The starting design is a nanobody (VHH) of 116 residues, modelled against a thioredoxin domain-containing protein from Streptococcus. It sits with the end of its third binding loop alongside a target strand, pairing backbone to backbone.

Target sequence: MRPKEKETSMTFEEIVANFIPSSVAEVTSAIASGKDMIVFLGRSSCPYCRRFAPKLAQVATDNQKEVYFVDSENAADAAELAAFRENYQLVTVPALLVSYDQHQRAVCDSSLTPDDILAFLTRE

Starting design: QLQLVESGGGLVQAGGSLRLSCTASGSSDKMGWFRQGPGKEREFVAVIRSTEGSKYYVDSVKGRFTISRDNAKNTLYLQMNSLKSEDTAVYYCAAIRNGGVFEQYWGKGTRVTVSS

Predicted complex (target, then binder):
């Protein structure tokens, strides 16, 4: 049984529960079909991801943005994940990828403020 | 925002040549060509980097296609020689800017049909 919780911290898993879990194949297919996409690539074992995810979740919730979460440690996706990361230059995690029509934008920067994240999630 | 407009597509007989152009509304770090044949996934054709002019091609077009760029006019070219029916596709221009934020832009495409 967990002792007193939550006012002190939220787990990465609790935070990403606000996002839609997705495979690389599903994200790739959605982007190819022209669906507007916001994709967060990260993992619970990464301290930068643990600091970034709360900021992203806050911004997404406040602005009614749907975020897809791809787990960078999902072994089932390993080969597709490597190709996906190379294609969008997602060199480190956390990574944030948005696709709007014929324009994709990506950034790997855990230091973005909530205002920076909002600016990135909205078109230019 | 970067706009890309392709031109130069058309109908050509096998063994013939076409030159595609892509005019960009501004500069970019890297430009390239992709194509999508009937019932196929979009595939890489060729890319050129702005600074050093390095060029890379998919194996199936090496020796037949030449990518080039006029930086002063922000225009990308694809010279396609010895065309084959399997080169039939919609050809898309793509551009990448990376000044800390990775950005990828696409044109709407130009159709190439190679008849036998």
């Amino acid at each position: 049984m967990r002792p007193k919780e939550k006012e002190t911290s939220m787990t990465f898993e609790e935070i990403v529960a606000n996002f839609i879990p997705s495979s690389v194949a599903e994200v790739t297919s959605a982007i190819a079909s022209g669906k507007d996409m916001i994709v967060f690539l990260g993992r619970s074992s990464c301290p930068y991801c643990r600091r970034f995810a709360p900021k992203l979740a806050q911004v997404a919730t406040d602005n009614q943005k749907e975020v897809y979460f791809v787990d960078s440690e999902n072994a089932a996706d390993a080969a597709e994940l490597a190709a996906f990361r190379e294609n969008y230059q997602l060199v480190t995690v956390p990574a944030l990828l948005v696709s709007y029509d014929q324009h994709q934008r990506a950034v790997c920067d855990s230091s973005l403020t909530p205002d920076d994240i909002l600016a990135f999630l909205t078109r230019e | 925002q970067l706009q890309l407009v392709e031109s130069g597509g058309g109908l050509v007989q096998a063994g013939g040549s076409l030159r595609l152009s892509c005019t960009a509304s501004g500069s970019s770090d890297k430009m390239g060509w992709f194509r999508q044949g009937p019932g196929k996934e979009r595939e890489f054709v060729a890319v050129i980097r702005s600074t050093e002019g390095s060029k890379y091609y998919v194996d199936s077009v090496k020796g037949r296609f030449t990518i080039s760029r006029d930086n002063a006019k922000n225009t990308l070219y694809l010279q396609m020689n010895s065309l084959k029916s399997e080169d039939t596709a919609v050809y898309y221009c793509a551009a990448i800017r990376n000044g800390g934020v990775f950005e990828q832009y696409w044109g709407k495409g130009t159709r190439v049909t190679v008849s036998s």

Numbering runs sequentially along each chain and follows no antibody scheme. Binder F102, Q104 and W106 form backbone hydrogen bonds with target A106, Q104 and Q102, respectively. Binder F102 also rests against target Y88 and Q89, binder E103 makes a salt bridge with target R105, and binder Y105 lies against target H103.

All structures here are predicted, and every change in binding reflects a computational model's assessment of those interfaces, with nothing measured.

## Design 1: position 105

Problem: What follows from replacing Y with W at binder position 105?

Solution: The design is superior by the score and becomes the current lead. Like tyrosine, tryptophan lies against target H103 and hydrogen bonds to it, and binder E103 now gains a hydrogen bond to that histidine too. The larger ring may help settle this cluster.

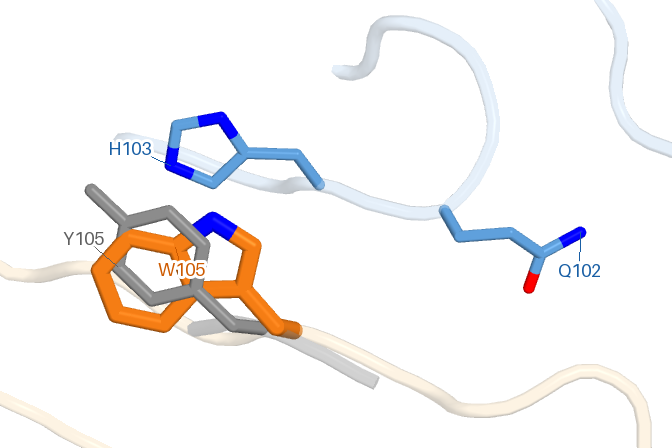
Y to W at position 105 near target Q102 and H103, with the old side chain gray, the new one orange and target residues blue. Dashes in these pictures mark polar contacts in a single prediction; the text follows the consensus of the predictions, so the two can differ.

## Design 2: position 102

Problem: How does the current lead respond to F to R at position 102?

Solution: The replacement is predicted to be strongly deleterious and is dropped. Phenylalanine rests against target Y88, Q89 and A106, whereas the arginine design cannot be placed reliably. A long, charged side chain probably suits this partly nonpolar patch poorly.

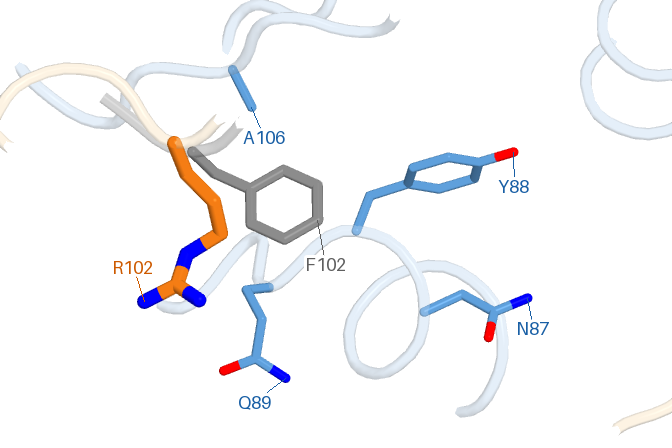
F to R at position 102, with target N87, Y88, Q89 and A106.

## Design 3: positions 103, 104 and 105

Problem: What happens with E to D at position 103, Q to L at 104 and W to P at 105 together?

Solution: This is expected to be a much weaker binder, so the current lead stands. No dependable pose emerges. Proline may distort the backbone pairing while removing the ring beside target H103, and aspartate may fall short of target R105, but their effects cannot be separated.

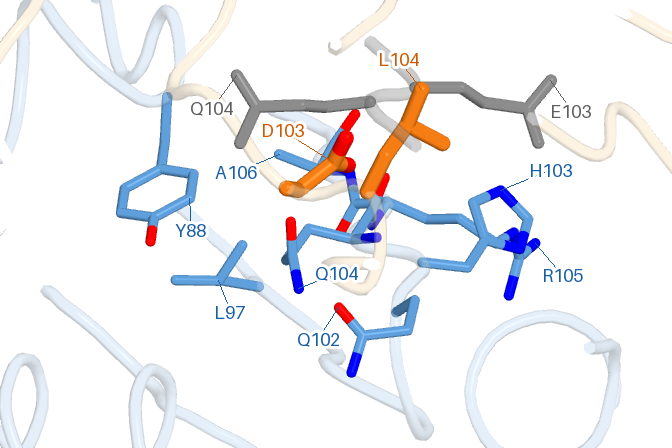
Q to L at position 104 and E to D at 103, laid onto the earlier pose near target Y88, H103, Q104 and R105.

## Design 4: position 104

Problem: What does Q to L at position 104 do alone?

Solution: It is predicted to be beneficial and is carried forward. Leucine keeps the backbone hydrogen bond with target Q104, gives up the side-chain one, and gains contact with target Y88. Nonpolar packing against that ring seems worth more than the lost bond. By inference, the trouble in design 3 involves its other replacements.

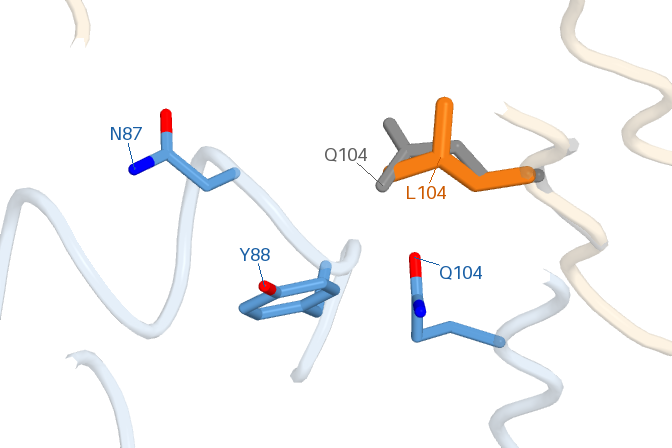
Q to L at position 104, with target N87, Y88 and Q104.

## Design 5: positions 52, 101 and 102

Problem: How does a design fare with E to D at position 52, V to F at 101 and F to L at 102?

Solution: It is superior by the score, and all three replacements enter the current lead. At binder position 101, valine only grazes the target, while phenylalanine settles against target R105, V107 and F120. Binder L102 keeps the backbone bond to target A106 but loses target Y88, and position 52 has no lasting contact either way.

Elsewhere, binder F34 meets target N87, and binder E41 comes against the like-charged target E80. The new ring at 101 plausibly drives the gain, though this design does not isolate it.

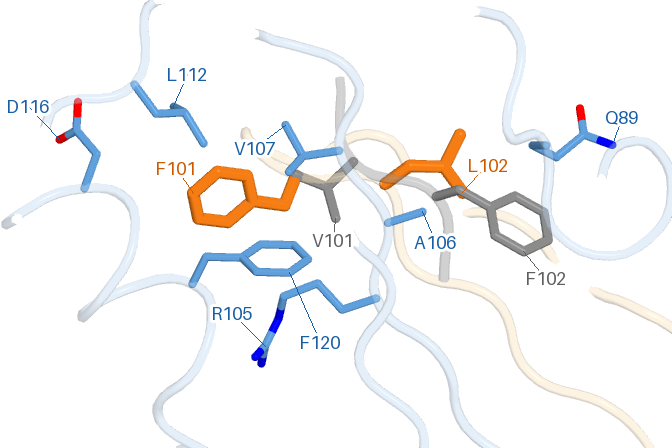
V to F at position 101 and F to L at 102, with target Q89, R105, A106, V107 and F120.

## Design 6: position 103

Problem: What is the effect of E to Y at position 103?

Solution: A far weaker binder is expected, and E103 stays. Glutamate hydrogen bonds to target H103 and forms a salt bridge with target R105. With tyrosine, the model finds no convincing placement, perhaps because a bulky, neutral ring cannot supply that charge pairing.

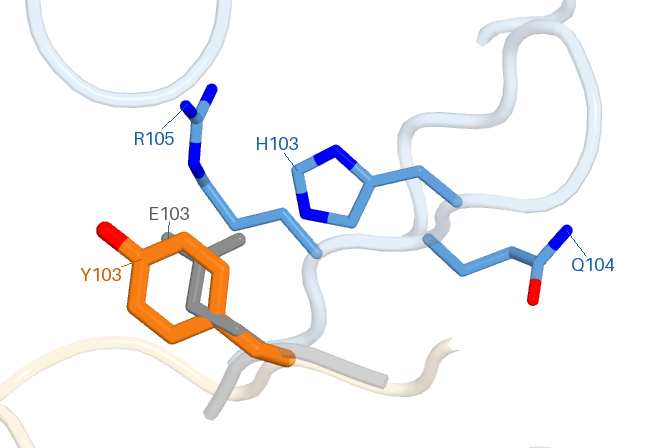
E to Y at position 103, laid onto the earlier pose beside target H103, Q104 and R105.

## Design 7: position 101

Problem: Where does F to M at position 101 leave the design?

Solution: It is far inferior by the score and is set aside. Methionine still touches target R105 and F120 but misses V107. The salt bridge from binder E103 also disappears, as does the contact of binder W106 with target Y88. A flat ring may both fill this site and hold target R105 in position.

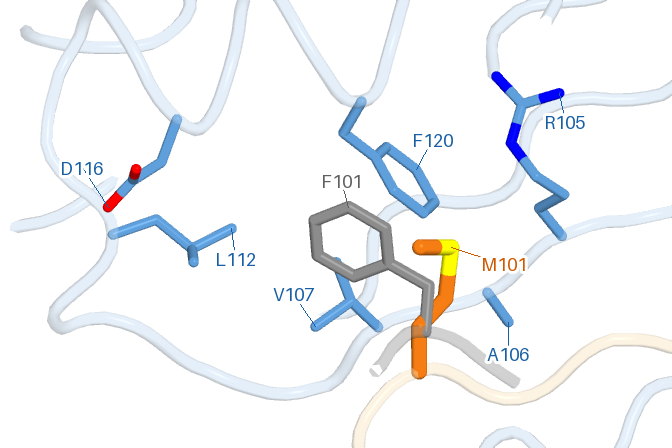
F to M at position 101, with target R105, V107 and F120.

## Design 8: position 100

Problem: What comes of G to V at position 100?

Solution: The design is expected to be a stronger binder and becomes the current lead. Neither residue touches the target consistently, so local contacts do not explain the gain, although binder Q1 acquires a hydrogen bond to target H103. Valine allows fewer backbone shapes than glycine and might steady the loop.

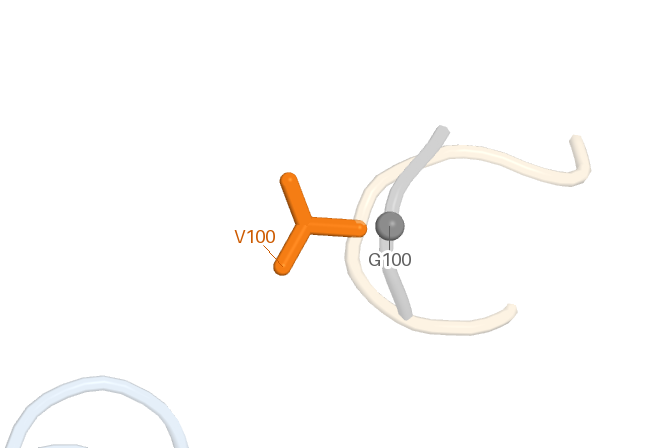
G to V at position 100, with no target residue close enough to be drawn.

## Design 9: position 101

Problem: With binder V100 in place, how does F to M at position 101 fare?

Solution: It is again predicted to be strongly deleterious, and F101 is kept. Contact with target V107 and the salt bridge to target R105 vanish as before, along with the new bond from binder Q1. The preference for phenylalanine holds with either neighbour.

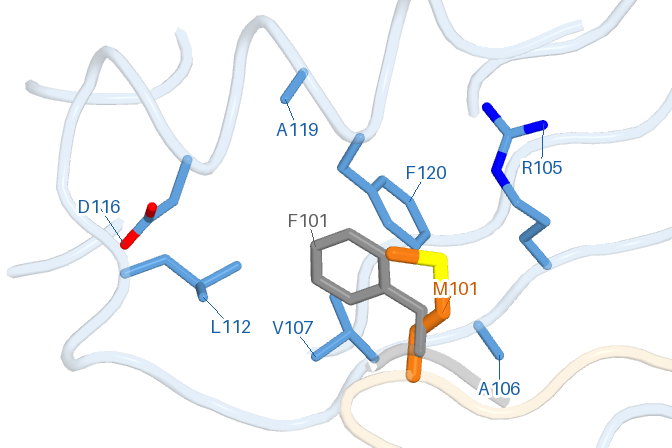
F to M at position 101, with target R105, V107, A119 and F120.

## Design 10: positions 96, 103 and 104

Problem: What results from I to P at position 96, E to L at 103 and L to F at 104?

Solution: By the score, this design is far inferior and is not kept. Its position on the target is uncertain. It removes the isoleucine that touches target Q89, takes away the charge facing target R105 and adds bulk beside target Y88. Any of these could contribute.

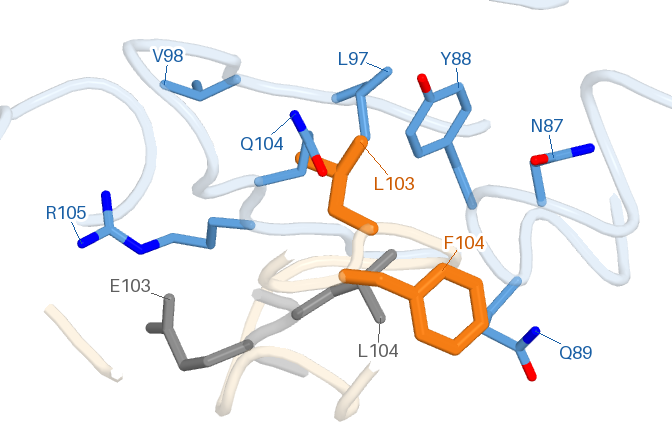
L to F at position 104 and E to L at 103, laid onto the earlier pose near target Y88, Q104 and R105.

## Design 11: positions 101, 102 and 105

Problem: How do F to V at position 101, L to F at 102 and W to K at 105 combine?

Solution: Together they are predicted to be highly deleterious, leaving the current lead unchanged. Binder F102 regains target Y88 and binder K105 still touches target H103, but binder V101 reaches only target F120. The nanobody shifts, and its F34 loses target N87. Reduced packing at 101 fits the methionine results, though the other replacements may matter too.

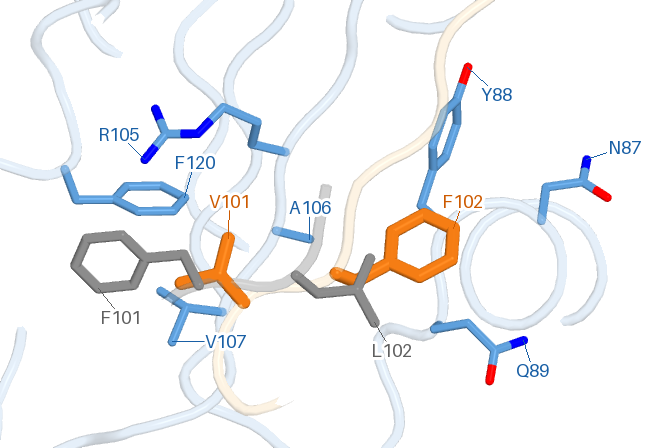
L to F at position 102 and F to V at 101, with target Y88, Q89, R105, V107 and F120.

## Design 12: positions 101, 102 and 103

Problem: What about F to I at position 101, L to T at 102 and E to D at 103?

Solution: The result is expected to be a much weaker binder and is discarded. Threonine preserves leucine's contacts, but isoleucine retains only target F120. Aspartate, one carbon shorter than glutamate, bonds to target H103 without reaching target R105. That arginine thus loses two partners, a likely part of the cost.

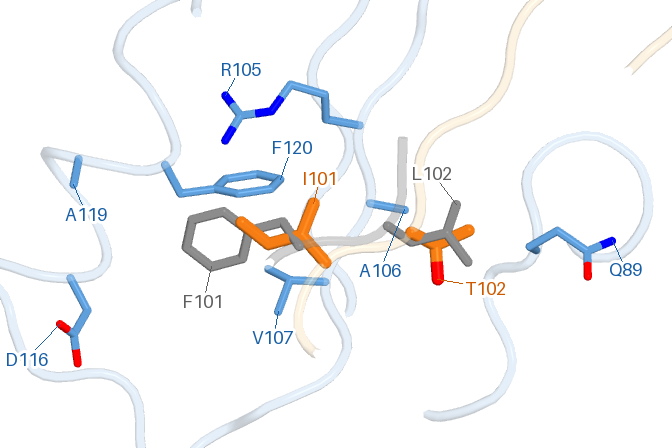
F to I at position 101 and L to T at 102, with target Q89, R105, V107 and F120.

## Design 13: position 101

Problem: How does F to Q at position 101 compare with the current lead?

Solution: Glutamine is far inferior by the score and is not adopted. It touches target F120 but loses R105 and V107, and binder E103 loses its salt bridge. A flexible, polar amide seems a poor substitute for a broad nonpolar face.

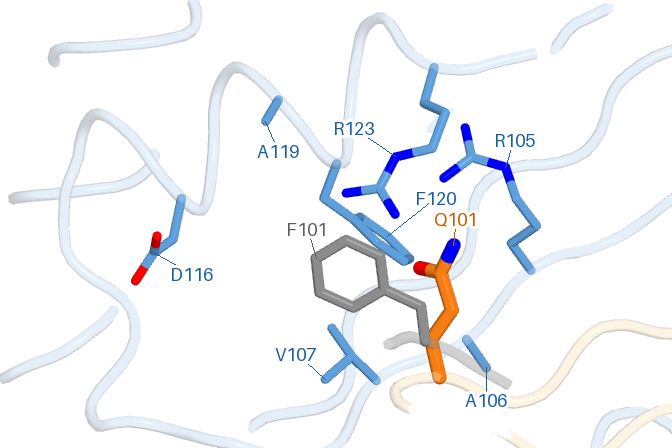
F to Q at position 101, with target R105, V107, F120 and R123.

## Design 14: position 101

Problem: What does F to I at position 101 do by itself?

Solution: It is predicted to be strongly deleterious, so phenylalanine remains. Isoleucine keeps only target F120, and the salt bridge to target R105 breaks even though binder E103 is unchanged. Hydrophobicity alone appears insufficient here without the ring's reach and shape.

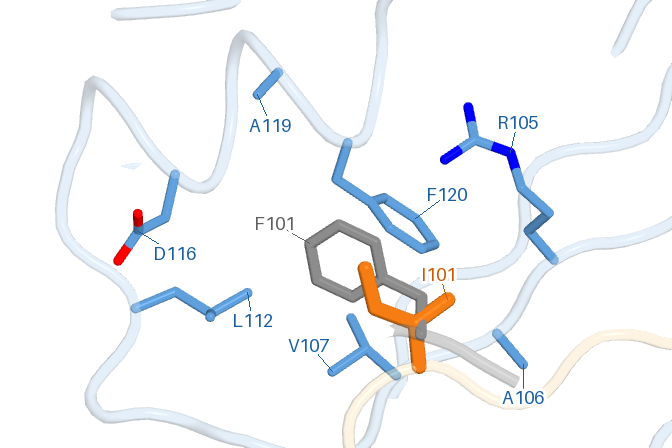
F to I at position 101, with target R105, V107, L112 and F120.

## Design 15: positions 101, 102 and 104

Problem: What follows from F to L at position 101, L to I at 102 and L to F at 104?

Solution: A much weaker binder is expected, and the current lead holds. All three side chains stay nonpolar, yet no trustworthy pose results. Losing the ring that meets target R105, V107 and F120 is one suspect, while altered branching at binder 102 or crowding at 104 may add to it.

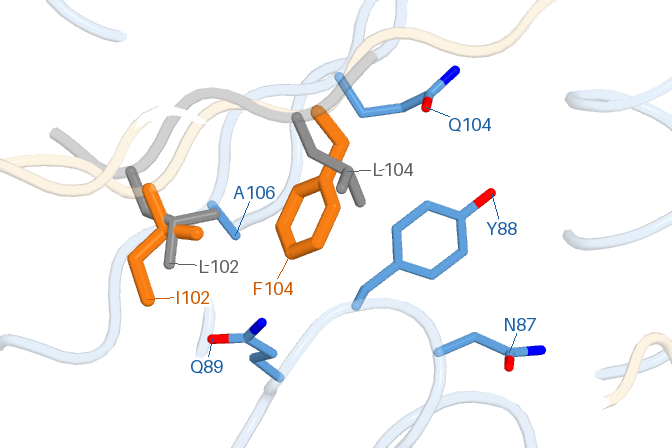
L to F at position 104 and L to I at 102, with target Y88, Q89, Q104 and A106.

## Design 16: position 104

Problem: How does the design respond to L to R at position 104?

Solution: It is far inferior by the score, and leucine stays. Leucine nestles against target Y88 and Q104, whereas the arginine design has no reliable placement. Its length and charge may be hard to accommodate so near the paired backbones.

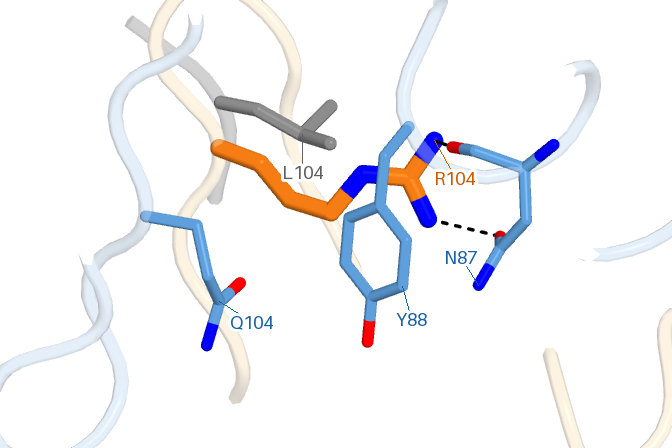
L to R at position 104, with target N87, Y88 and Q104.

## Design 17: position 103

Problem: What is the outcome of E to T at position 103?

Solution: The replacement is predicted to be severely deleterious and is rejected. The model cannot seat this design with confidence. Short, neutral threonine presumably cannot reproduce glutamate's links to target H103 and R105.

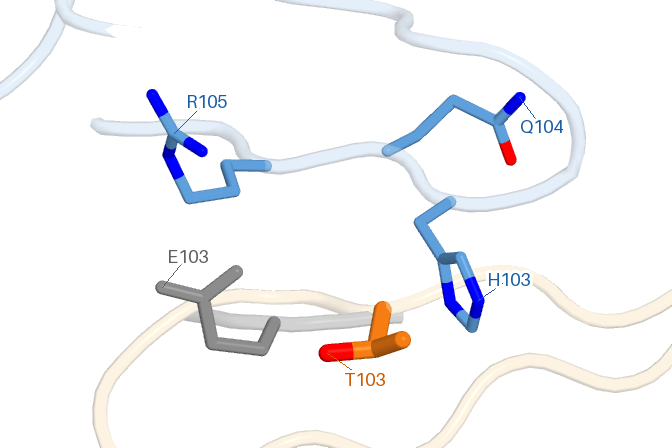
E to T at position 103, with target H103, Q104 and R105.

## The final design and what the target favors

Design 8 is the best overall. It is expected to be a far stronger binder than the start, and its interface is predicted with confidence. It carries E to D at position 52, G to V at 100, V to F at 101, F to L at 102, Q to L at 104 and Y to W at 105.

Final design: QLQLVESGGGLVQAGGSLRLSCTASGSSDKMGWFRQGPGKEREFVAVIRSTDGSKYYVDSVKGRFTISRDNAKNTLYLQMNSLKSEDTAVYYCAAIRNGVFLELWWGKGTRVTVSS

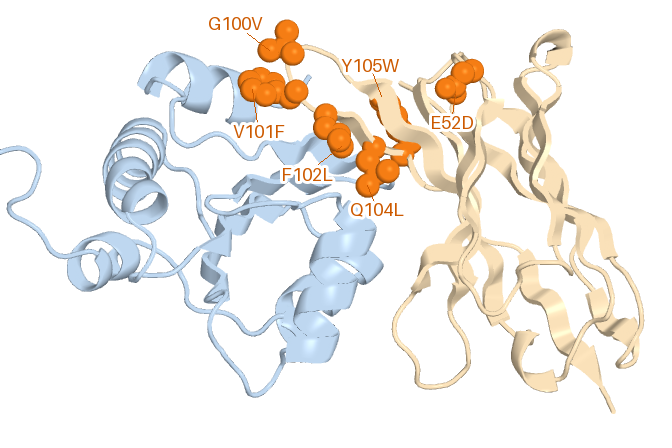
The whole final complex, with the target pale blue, the binder pale orange and side chains that differ from the start as orange spheres.

The predictions favor an interface carried by binder positions 101 to 106, with the backbone at 102, 104 and 106 bonded to target A106, Q104 and Q102. They favor phenylalanine at binder 101, spanning target R105, V107 and F120, and glutamate at binder 103, with the charge and reach to pair with target R105. Leucine at binder 104 suits target Y88, and tryptophan at binder 105 suits target H103. Valine at binder 100 seems to help indirectly, while the binder's L102 and D52 are compatible but never tested alone.

The predictions disfavor nonaromatic side chains at binder 101, loss of glutamate at 103, and arginine at 102 or 104. Proline at binder 96 or 105 and phenylalanine at 104 appear only in unfavorable combinations, so the case against each is less certain.